The target was the curli assembly protein CsgC.

Target sequence: MHTLLIASLLSNQLWFDTTQDGQYYILTPMASVTTSCLCNIDVDVIRRGIHGESTSRQKGAIQLMANQKQALGQMSFPVQQGDWLQVTIVLSDGDKMRIEKQVILPDKV

Starting nanobody (VHH) sequence: QLQLVESGGGLVQAGGSMRLSCAASRNISSYVTGWHRQAPGKQRELVAKIGGGSTDYADSVKGRFTISRDNTKNTVYLQMNSLKVEDTAVYYCAAWPSQGGIHYWGQGTQVTVSS

Structure prediction before any mutation:
């Protein structure tokens, strides 16, 4: 039944590409949307470690074209021994589309 | 929101020099700031960055380009010497909080190096 497979490929998606350049975690949130939008991005960051906890929030907007994989931006976070980092991104069109994704660094053991 | 505005681009002969400037809308002392470039059909690449306790250059520009920053003027500079045709690209100013966060970008300025 090829119709069911085609329908499952037409969905809104949000994911992270993560790399490290020795000094920084470099996160590239990626999205593919089914309908073009000037979309809102909310970024919440929690960092915890031996030096305490910090939080931050940043907001932005991006024009996304339908059915294209696009980077939503790029983020860098310093690598610090003994710390962990939680980054949460919400992508929304201000209407019916809302996707939330989270990454934790370093990866849990 | 941090806004970044580039200036100083244009046409230059190979072997020549050019200085790019990037004005920030607020104090940048707590940011890593720098320059990226994108040639036609290529991916955007880091050229130079300054802040967070370090200064770094791409291997392709070491010894020819110098990044500097004036925190009192909220301005980042890129001095480009010994320019080559392969340095032709749109140059983008970029910044991100040194403690971590989203990257901010300028709109870019075209640099064209003719032989």
């Amino acid at each position: 039944m090829h119709t069911l497979l085609i329908a499952s490929l037409l969905s809104n998606q949000l994911w992270f590409d993560t790399t490290q350049d020795g000094q920084y975690y470099i996160l590239t949130p990626m999205a593919s949307v089914t309908t073009s939008c000037l979309c809102n991005i909310d970024v919440d960051v929690i960092r915890r470690g031996i030096h305490g906890e910090s939080t931050s929030r940043q907001k932005g907007a991006i024009q996304l074209m339908a059915n294209q994989k696009q980077a939503l931006g790029q983020m860098s976070f310093p690598v610090q021994q003994g710390d962990w980092l939680q980054v949460t991104i919400v992508l929304s069109d201000g209407d019916k589309m809302r996707i939330e994704k989270q990454v934790i660094l370093p990866d849990k053991v | 929101q941090l806004q970044l505005v580039e200036s100083g681009g244009g046409l230059v002969q190979a072997g020549g020099s050019m200085r790019l400037s990037c004005a920030a809308s607020r104090n940048i002392s707590s940011y890593v700031t720098g320059w990226h470039r994108q040639a036609p059909g290529k991916q955007r690449e880091l050229v130079a960055k300054i802040g967070g306790g370090s200064t770094d250059y791409a291997d392709s520009v070491k010894g020819r380009f110098t990044i500097s920053r004036d925190n009192t003027k909220n301005t980042v500079y890129l001095q480009m010497n010994s320019l080559k045709v392969e340095d032709t690209a749109v140059y983008y100013c970029a910044a991100w909080p040194s403690q971590g966060g989203i990257h901010y970008w300028g709109q870019g300025t075209q640099v064209t190096v003719s032989s």

Binding was never measured; all structures and outcomes described here are computed predictions.

The first mutant was His103Leu, in the binder's CDR3 (numbering is sequential along each chain). His103 paired backbones with target Gln74, made further hydrogen bonds to Gln74 and Ser76, and lay against both and Met75. Following His103Leu, the complex showed impaired binding in the prediction. The mutant could not be placed reliably, probably because leucine lacks the ring nitrogens that suit these polar neighbours. The starting sequence remained the template, the best design so far and the base for the next mutation.

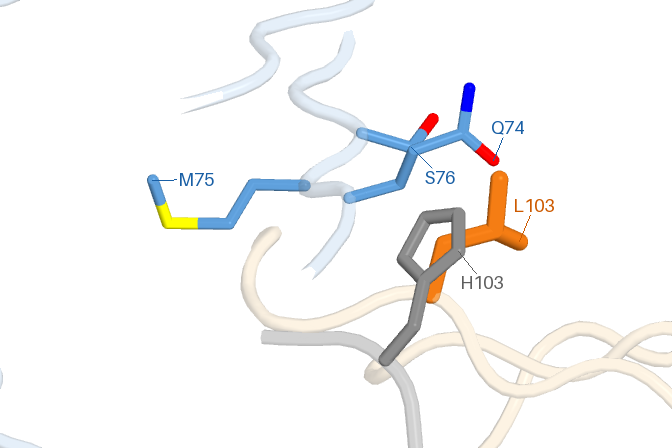
His103Leu, with the old side chain in gray, the new one in orange, and target Gln74, Met75 and Ser76 in blue. Dashes in these pictures mark polar contacts in a single prediction; the text counts only contacts that most of the models share.

Gln99Ile changed a CDR3 residue that only grazed target Pro78. The mutation was expected to improve binding greatly. Ile99 nestled against target Val45, Ser54, Thr55 and Ser56 and hydrogen-bonded through its backbone to Arg47, while binder Ile102 gained contact with target Gly73. A branched hydrophobic side chain seemed to cover this strand surface better than flexible, polar glutamine. This mutant became the template.

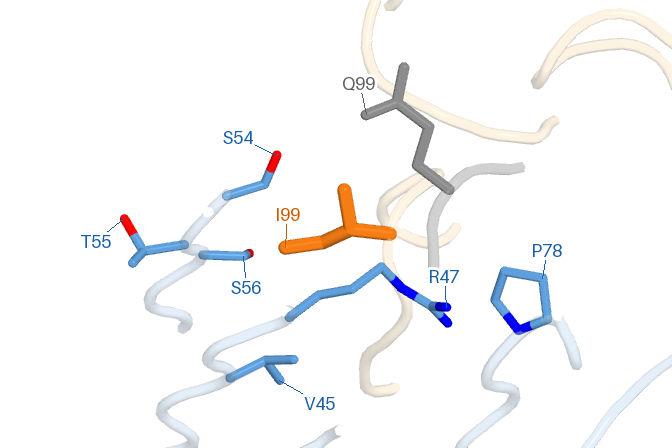
Gln99Ile, with target Val45, Arg47, Ser54, Thr55, Ser56 and Pro78.

Gly51Ser added a small side chain at a CDR2 position that had no lasting contact with the target. When it was applied, predicted binding persisted about unchanged. Ser51 did not engage the target either, which likely explained the indifference. The template kept Gly51.

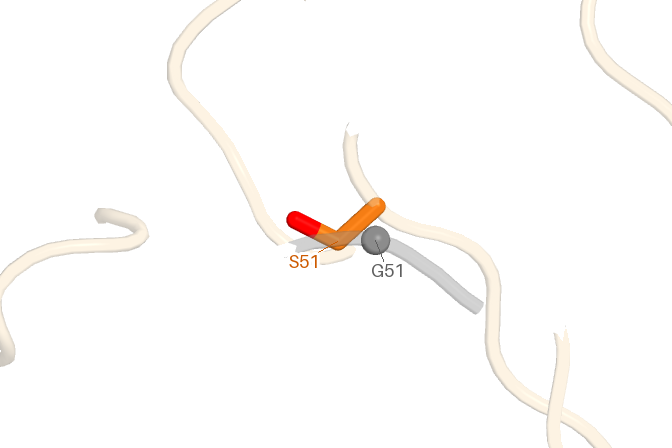
Gly51Ser, with no target residue near enough to be drawn.

Pro97Ile replaced a CDR3 proline that rested on target Gln58. Computed binding with Pro97Ile worsened sharply. No dependable arrangement of the complex emerged, so the new contacts were unknown. Proline restricts its own backbone and may have held the loop in a shape that isoleucine could not maintain. Pro97 was retained.

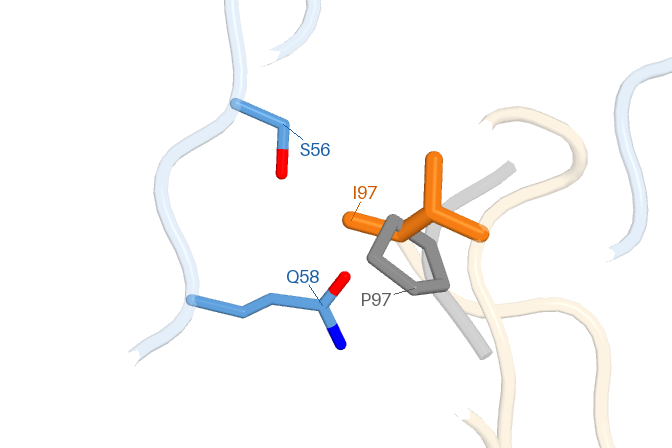
Pro97Ile laid onto the template's pose, with target Ser56 and Gln58.

Gly101Thr altered the CDR3 glycine whose backbone hydrogen-bonded to the backbone of target Ser76. The sequence containing it was predicted to bind far more loosely, and its position on the target was uncertain. Such close backbone pairing may have left no room for a side chain, or required torsion angles that glycine adopts most easily. The mutation was dropped.

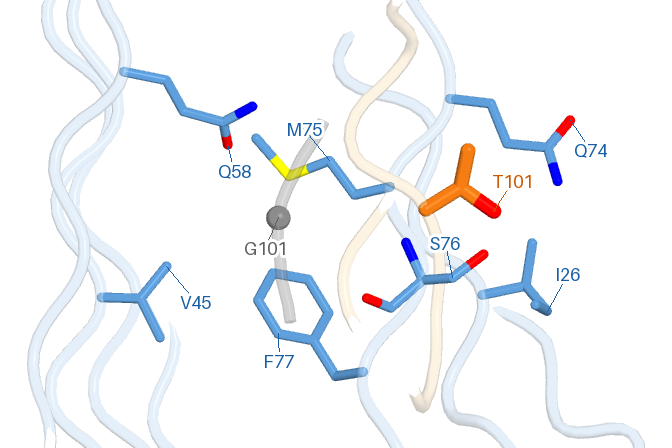
Gly101Thr laid onto the template's pose, with target residues including Gln74, Met75, Ser76 and Phe77.

Ile99Leu put an isomer in place of the CDR3 isoleucine, which touched target Val45, Ser54, Thr55 and Ser56 and bonded through its backbone to Arg47. In the model, it made the nanobody bind much worse. Leu99 kept only the contact with Ser56, and a hydrogen bond gained between binder Tyr104 and target Gln58 did not compensate. Hydrophobicity alone was apparently insufficient: isoleucine branches next to the backbone, leucine one carbon further out, and this patch seemed to fit the former. Ile99 stayed in the template.

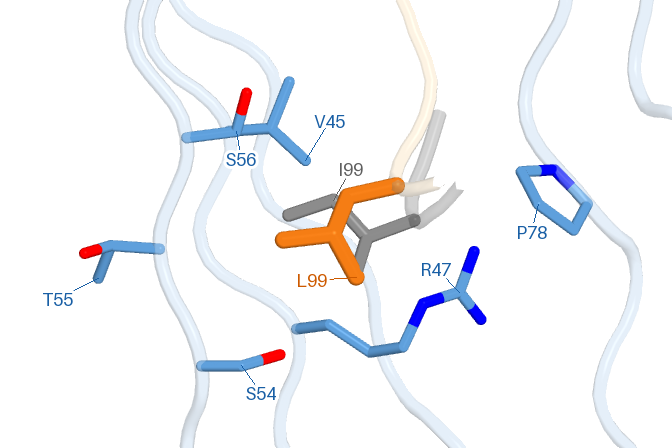
Ile99Leu, with target Val45, Arg47, Ser54, Thr55, Ser56 and Pro78.

Asp56Ser removed a negative charge from a CDR2 position with no consistent target partner. Following this mutation, the modelled complex showed essentially unchanged binding. The new serine also found no partner, suggesting that the charge mattered little to the interface. The template was left as it was.

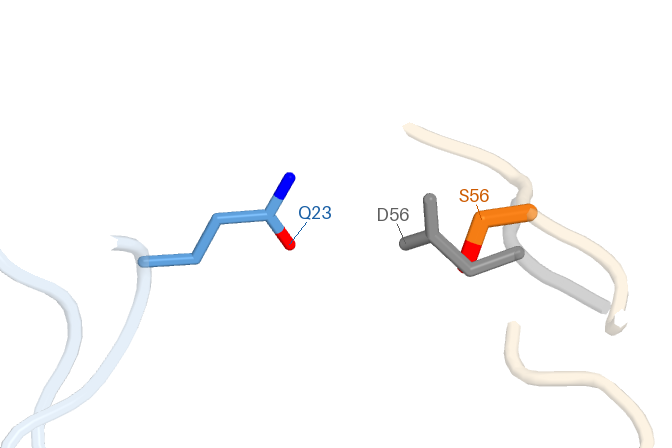
Asp56Ser in the binder, with target Gln23.

Ile102Pro replaced a CDR3 residue that lay against target Gln58, Gly73 and Met75 and hydrogen-bonded through its backbone to Gln58. It was expected to weaken binding severely, and no trustworthy pose was obtained. Loss of the isoleucine's packing was a likely cause, and proline's constrained backbone, which has no amide hydrogen, may have added to the cost. Ile102 was kept.

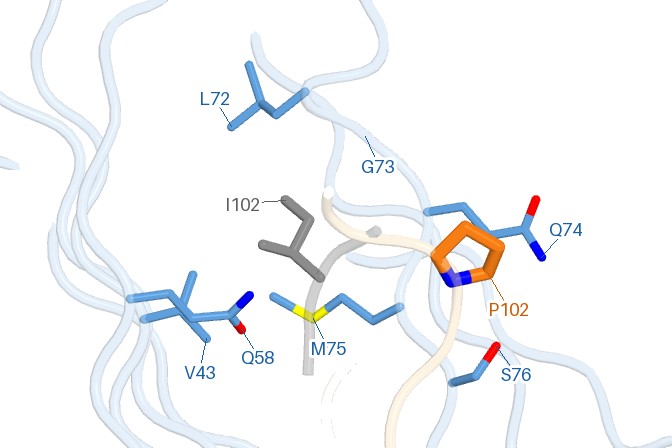
Ile102Pro laid onto the template's pose, with target residues including Val43, Gln58, Gly73 and Met75.

Gly101Pro returned to the CDR3 glycine that paired with the backbone of target Ser76. When it was applied, predicted binding weakened greatly, and the nanobody had no well-defined placement. Proline cannot donate a backbone hydrogen bond, but threonine can and had also fared badly, so added bulk or lost backbone freedom was the likelier shared cause. The template did not change.

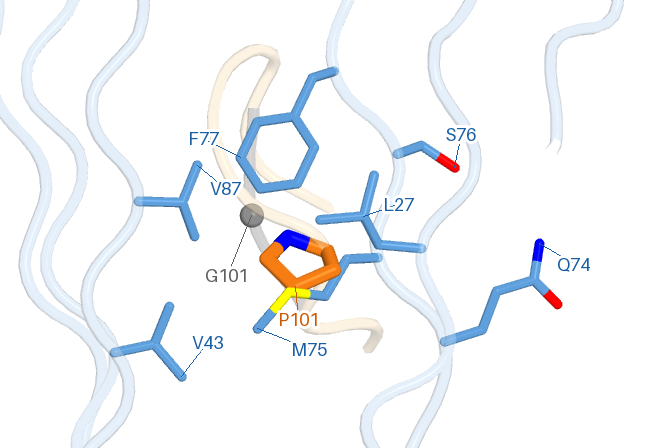
Gly101Pro laid onto the template's pose, with target residues including Val43, Met75, Ser76 and Phe77.

Val32Trp placed a large aromatic ring in CDR1, where valine had made no persistent target contact. Modelled binding with Val32Trp worsened. Trp32 did reach target Tyr24 and pack against it, so the contacts did not explain the loss. The mutation was not carried forward.

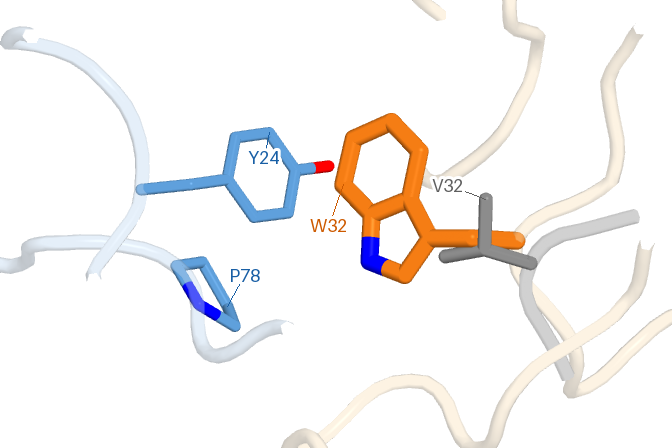
Val32Trp, with target Tyr24 and Pro78.

Tyr104Ser shortened a CDR3 residue that, in the template, only brushed target Gln58 and Lys59. The sequence containing Tyr104Ser was predicted to bind more tightly. Ser104 itself made just a glancing contact with Gln58, but binder Pro97 now also rested on target Ser56. The benefit may have been indirect, with removal of an underused ring letting the loop settle against the target strand. This mutant, which also carried Gln99Ile, became the template.

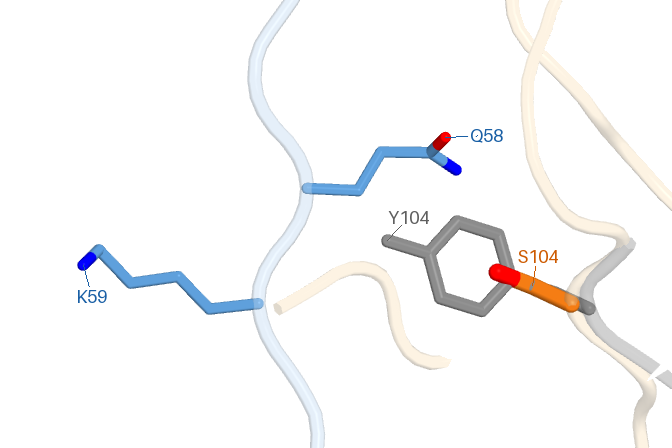
Tyr104Ser, with target Gln58 and Lys59.

Gly100Ile enlarged a CDR3 glycine that lightly touched target Val45, Ser56, Ser76, Phe77 and Pro78. By the prediction, it made the nanobody bind far worse, and no convincing bound arrangement was found. Light contact with so many neighbours probably marked a tight passage for the backbone, with little space for isoleucine, although the loop may also have needed glycine to turn. Gly100 was retained.

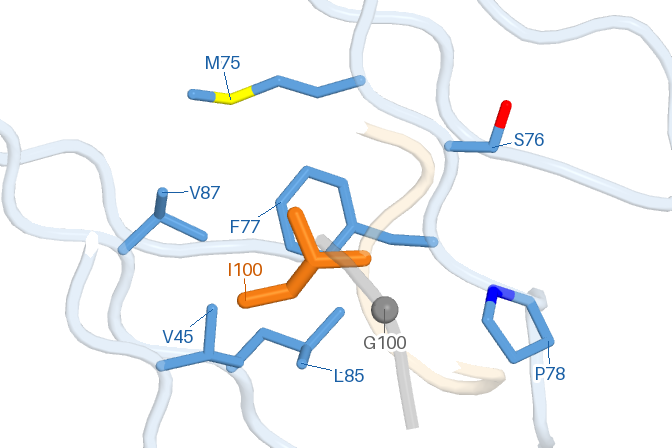
Gly100Ile laid onto the template's pose, with target residues including Val45, Ser76, Phe77 and Pro78.

Ile102Asn introduced a polar amide where the CDR3 isoleucine now contacted target Val43, Gln58, Gly73 and Met75, with its backbone still bonded to Gln58. Following Ile102Asn, the computed complex showed heavily impaired binding, and its geometry was too uncertain to assign contacts. Asparagine is similar in size but would be a poor match for the nonpolar side chains of Val43 and Met75. The template kept its isoleucine.

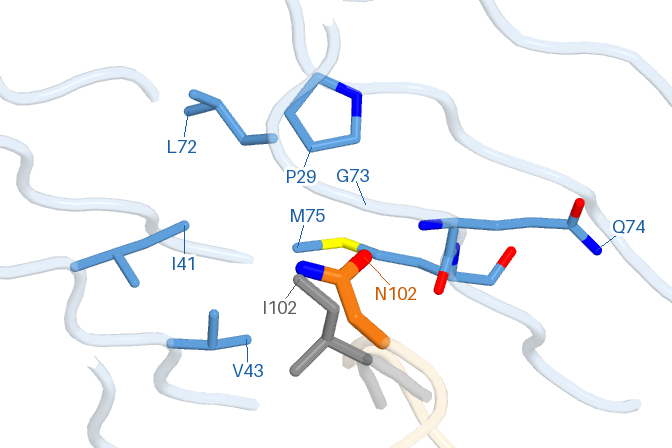
Ile102Asn laid onto the template's pose, with target residues including Ile41, Val43, Gly73 and Met75.

Ile102Val trimmed one carbon from the same side chain, which sat among target Val43, Gln58, Gly73 and Met75. This mutation was expected to weaken binding greatly, and it too gave no reliable pose. Valine preserves both hydrophobicity and branching, so together with proline and asparagine it suggested that the site needed the full nonpolar reach of isoleucine. The mutant was set aside.

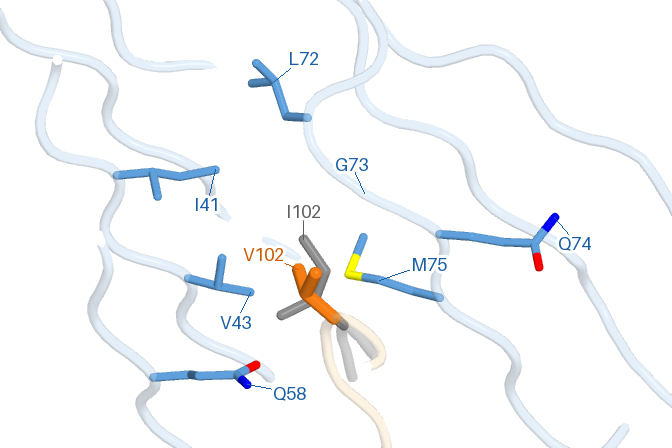
Ile102Val, with target residues including Ile41, Val43, Gln58, Gly73 and Met75.

Gly101Phe put an aromatic ring on the CDR3 residue that paired backbones with target Ser76. When it was applied, modelled binding weakened sharply, and the prediction did not settle on a binding mode. Polar, cyclic and aromatic replacements had now fared alike, consistent with a need for glycine's small size or flexibility. Gly101 stayed.

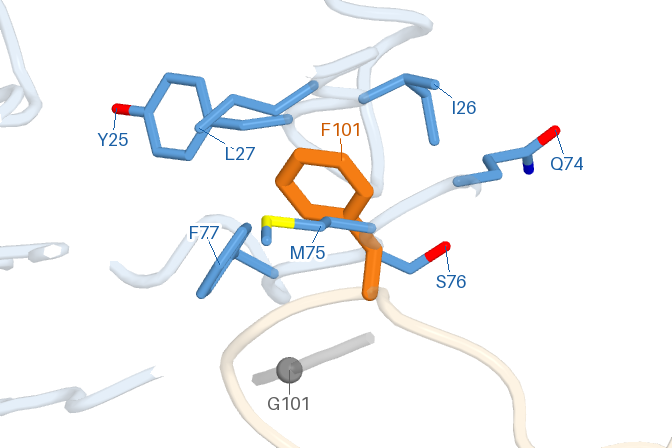
Gly101Phe laid onto the template's pose, with target residues including Tyr25, Ile26, Leu27 and Ser76.

Ser98Thr added a methyl group to a CDR3 residue in marginal contact with target Pro78. Predicted binding with Ser98Thr held at about the same level. Thr98 skimmed Pro78 just as serine had, so the methyl apparently neither helped nor obstructed. The template kept Ser98.

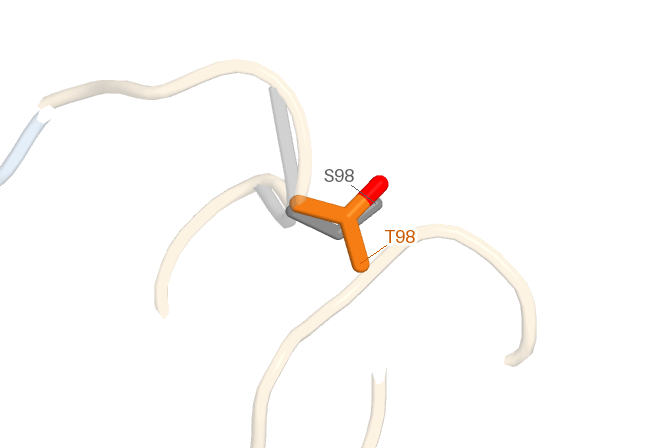
Ser98Thr, with no target residue close enough to be drawn.

The best design of the series was Gln99Ile + Tyr104Ser. It was predicted to bind far better than the starting nanobody, with moderate confidence in the modelled interface.

Final sequence: QLQLVESGGGLVQAGGSMRLSCAASRNISSYVTGWHRQAPGKQRELVAKIGGGSTDYADSVKGRFTISRDNTKNTVYLQMNSLKVEDTAVYYCAAWPSIGGIHSWGQGTQVTVSS

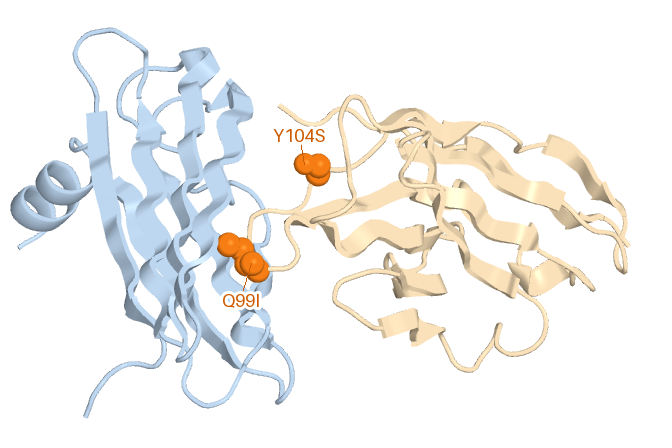
The whole final complex, with the target in pale blue, the binder in pale orange, and the side chains of Ile99 and Ser104 as orange spheres.

Overall, the predictions favored a binder that held CsgC mainly through CDR3, combining backbone pairing with closely fitted hydrophobic side chains. Isoleucine was preferred at binder position 99, against target Val45, Arg47 and Ser54 to Ser56, and at position 102, against target Val43, Gln58, Gly73 and Met75. Binder Gly101 and His103 paired with the backbones of target Ser76 and Gln74, respectively, and the histidine added a hydrogen bond to Ser76. Proline at 97 and glycine at 100 appeared to support the loop's fit, and a small serine did better than tyrosine at 104. Binder Trp96 lay against target Ser76 and binder Lys49 hydrogen-bonded to target Tyr24, but neither was varied.

The predictions disfavored side chains at 100 or 101, aliphatic replacements for Pro97 or His103, tryptophan at 32, and proline or a polar amide at 102. Even near relatives of isoleucine, leucine at 99 and valine at 102, carried a large predicted cost, whereas small changes at binder positions 51, 56 and 98 made little difference.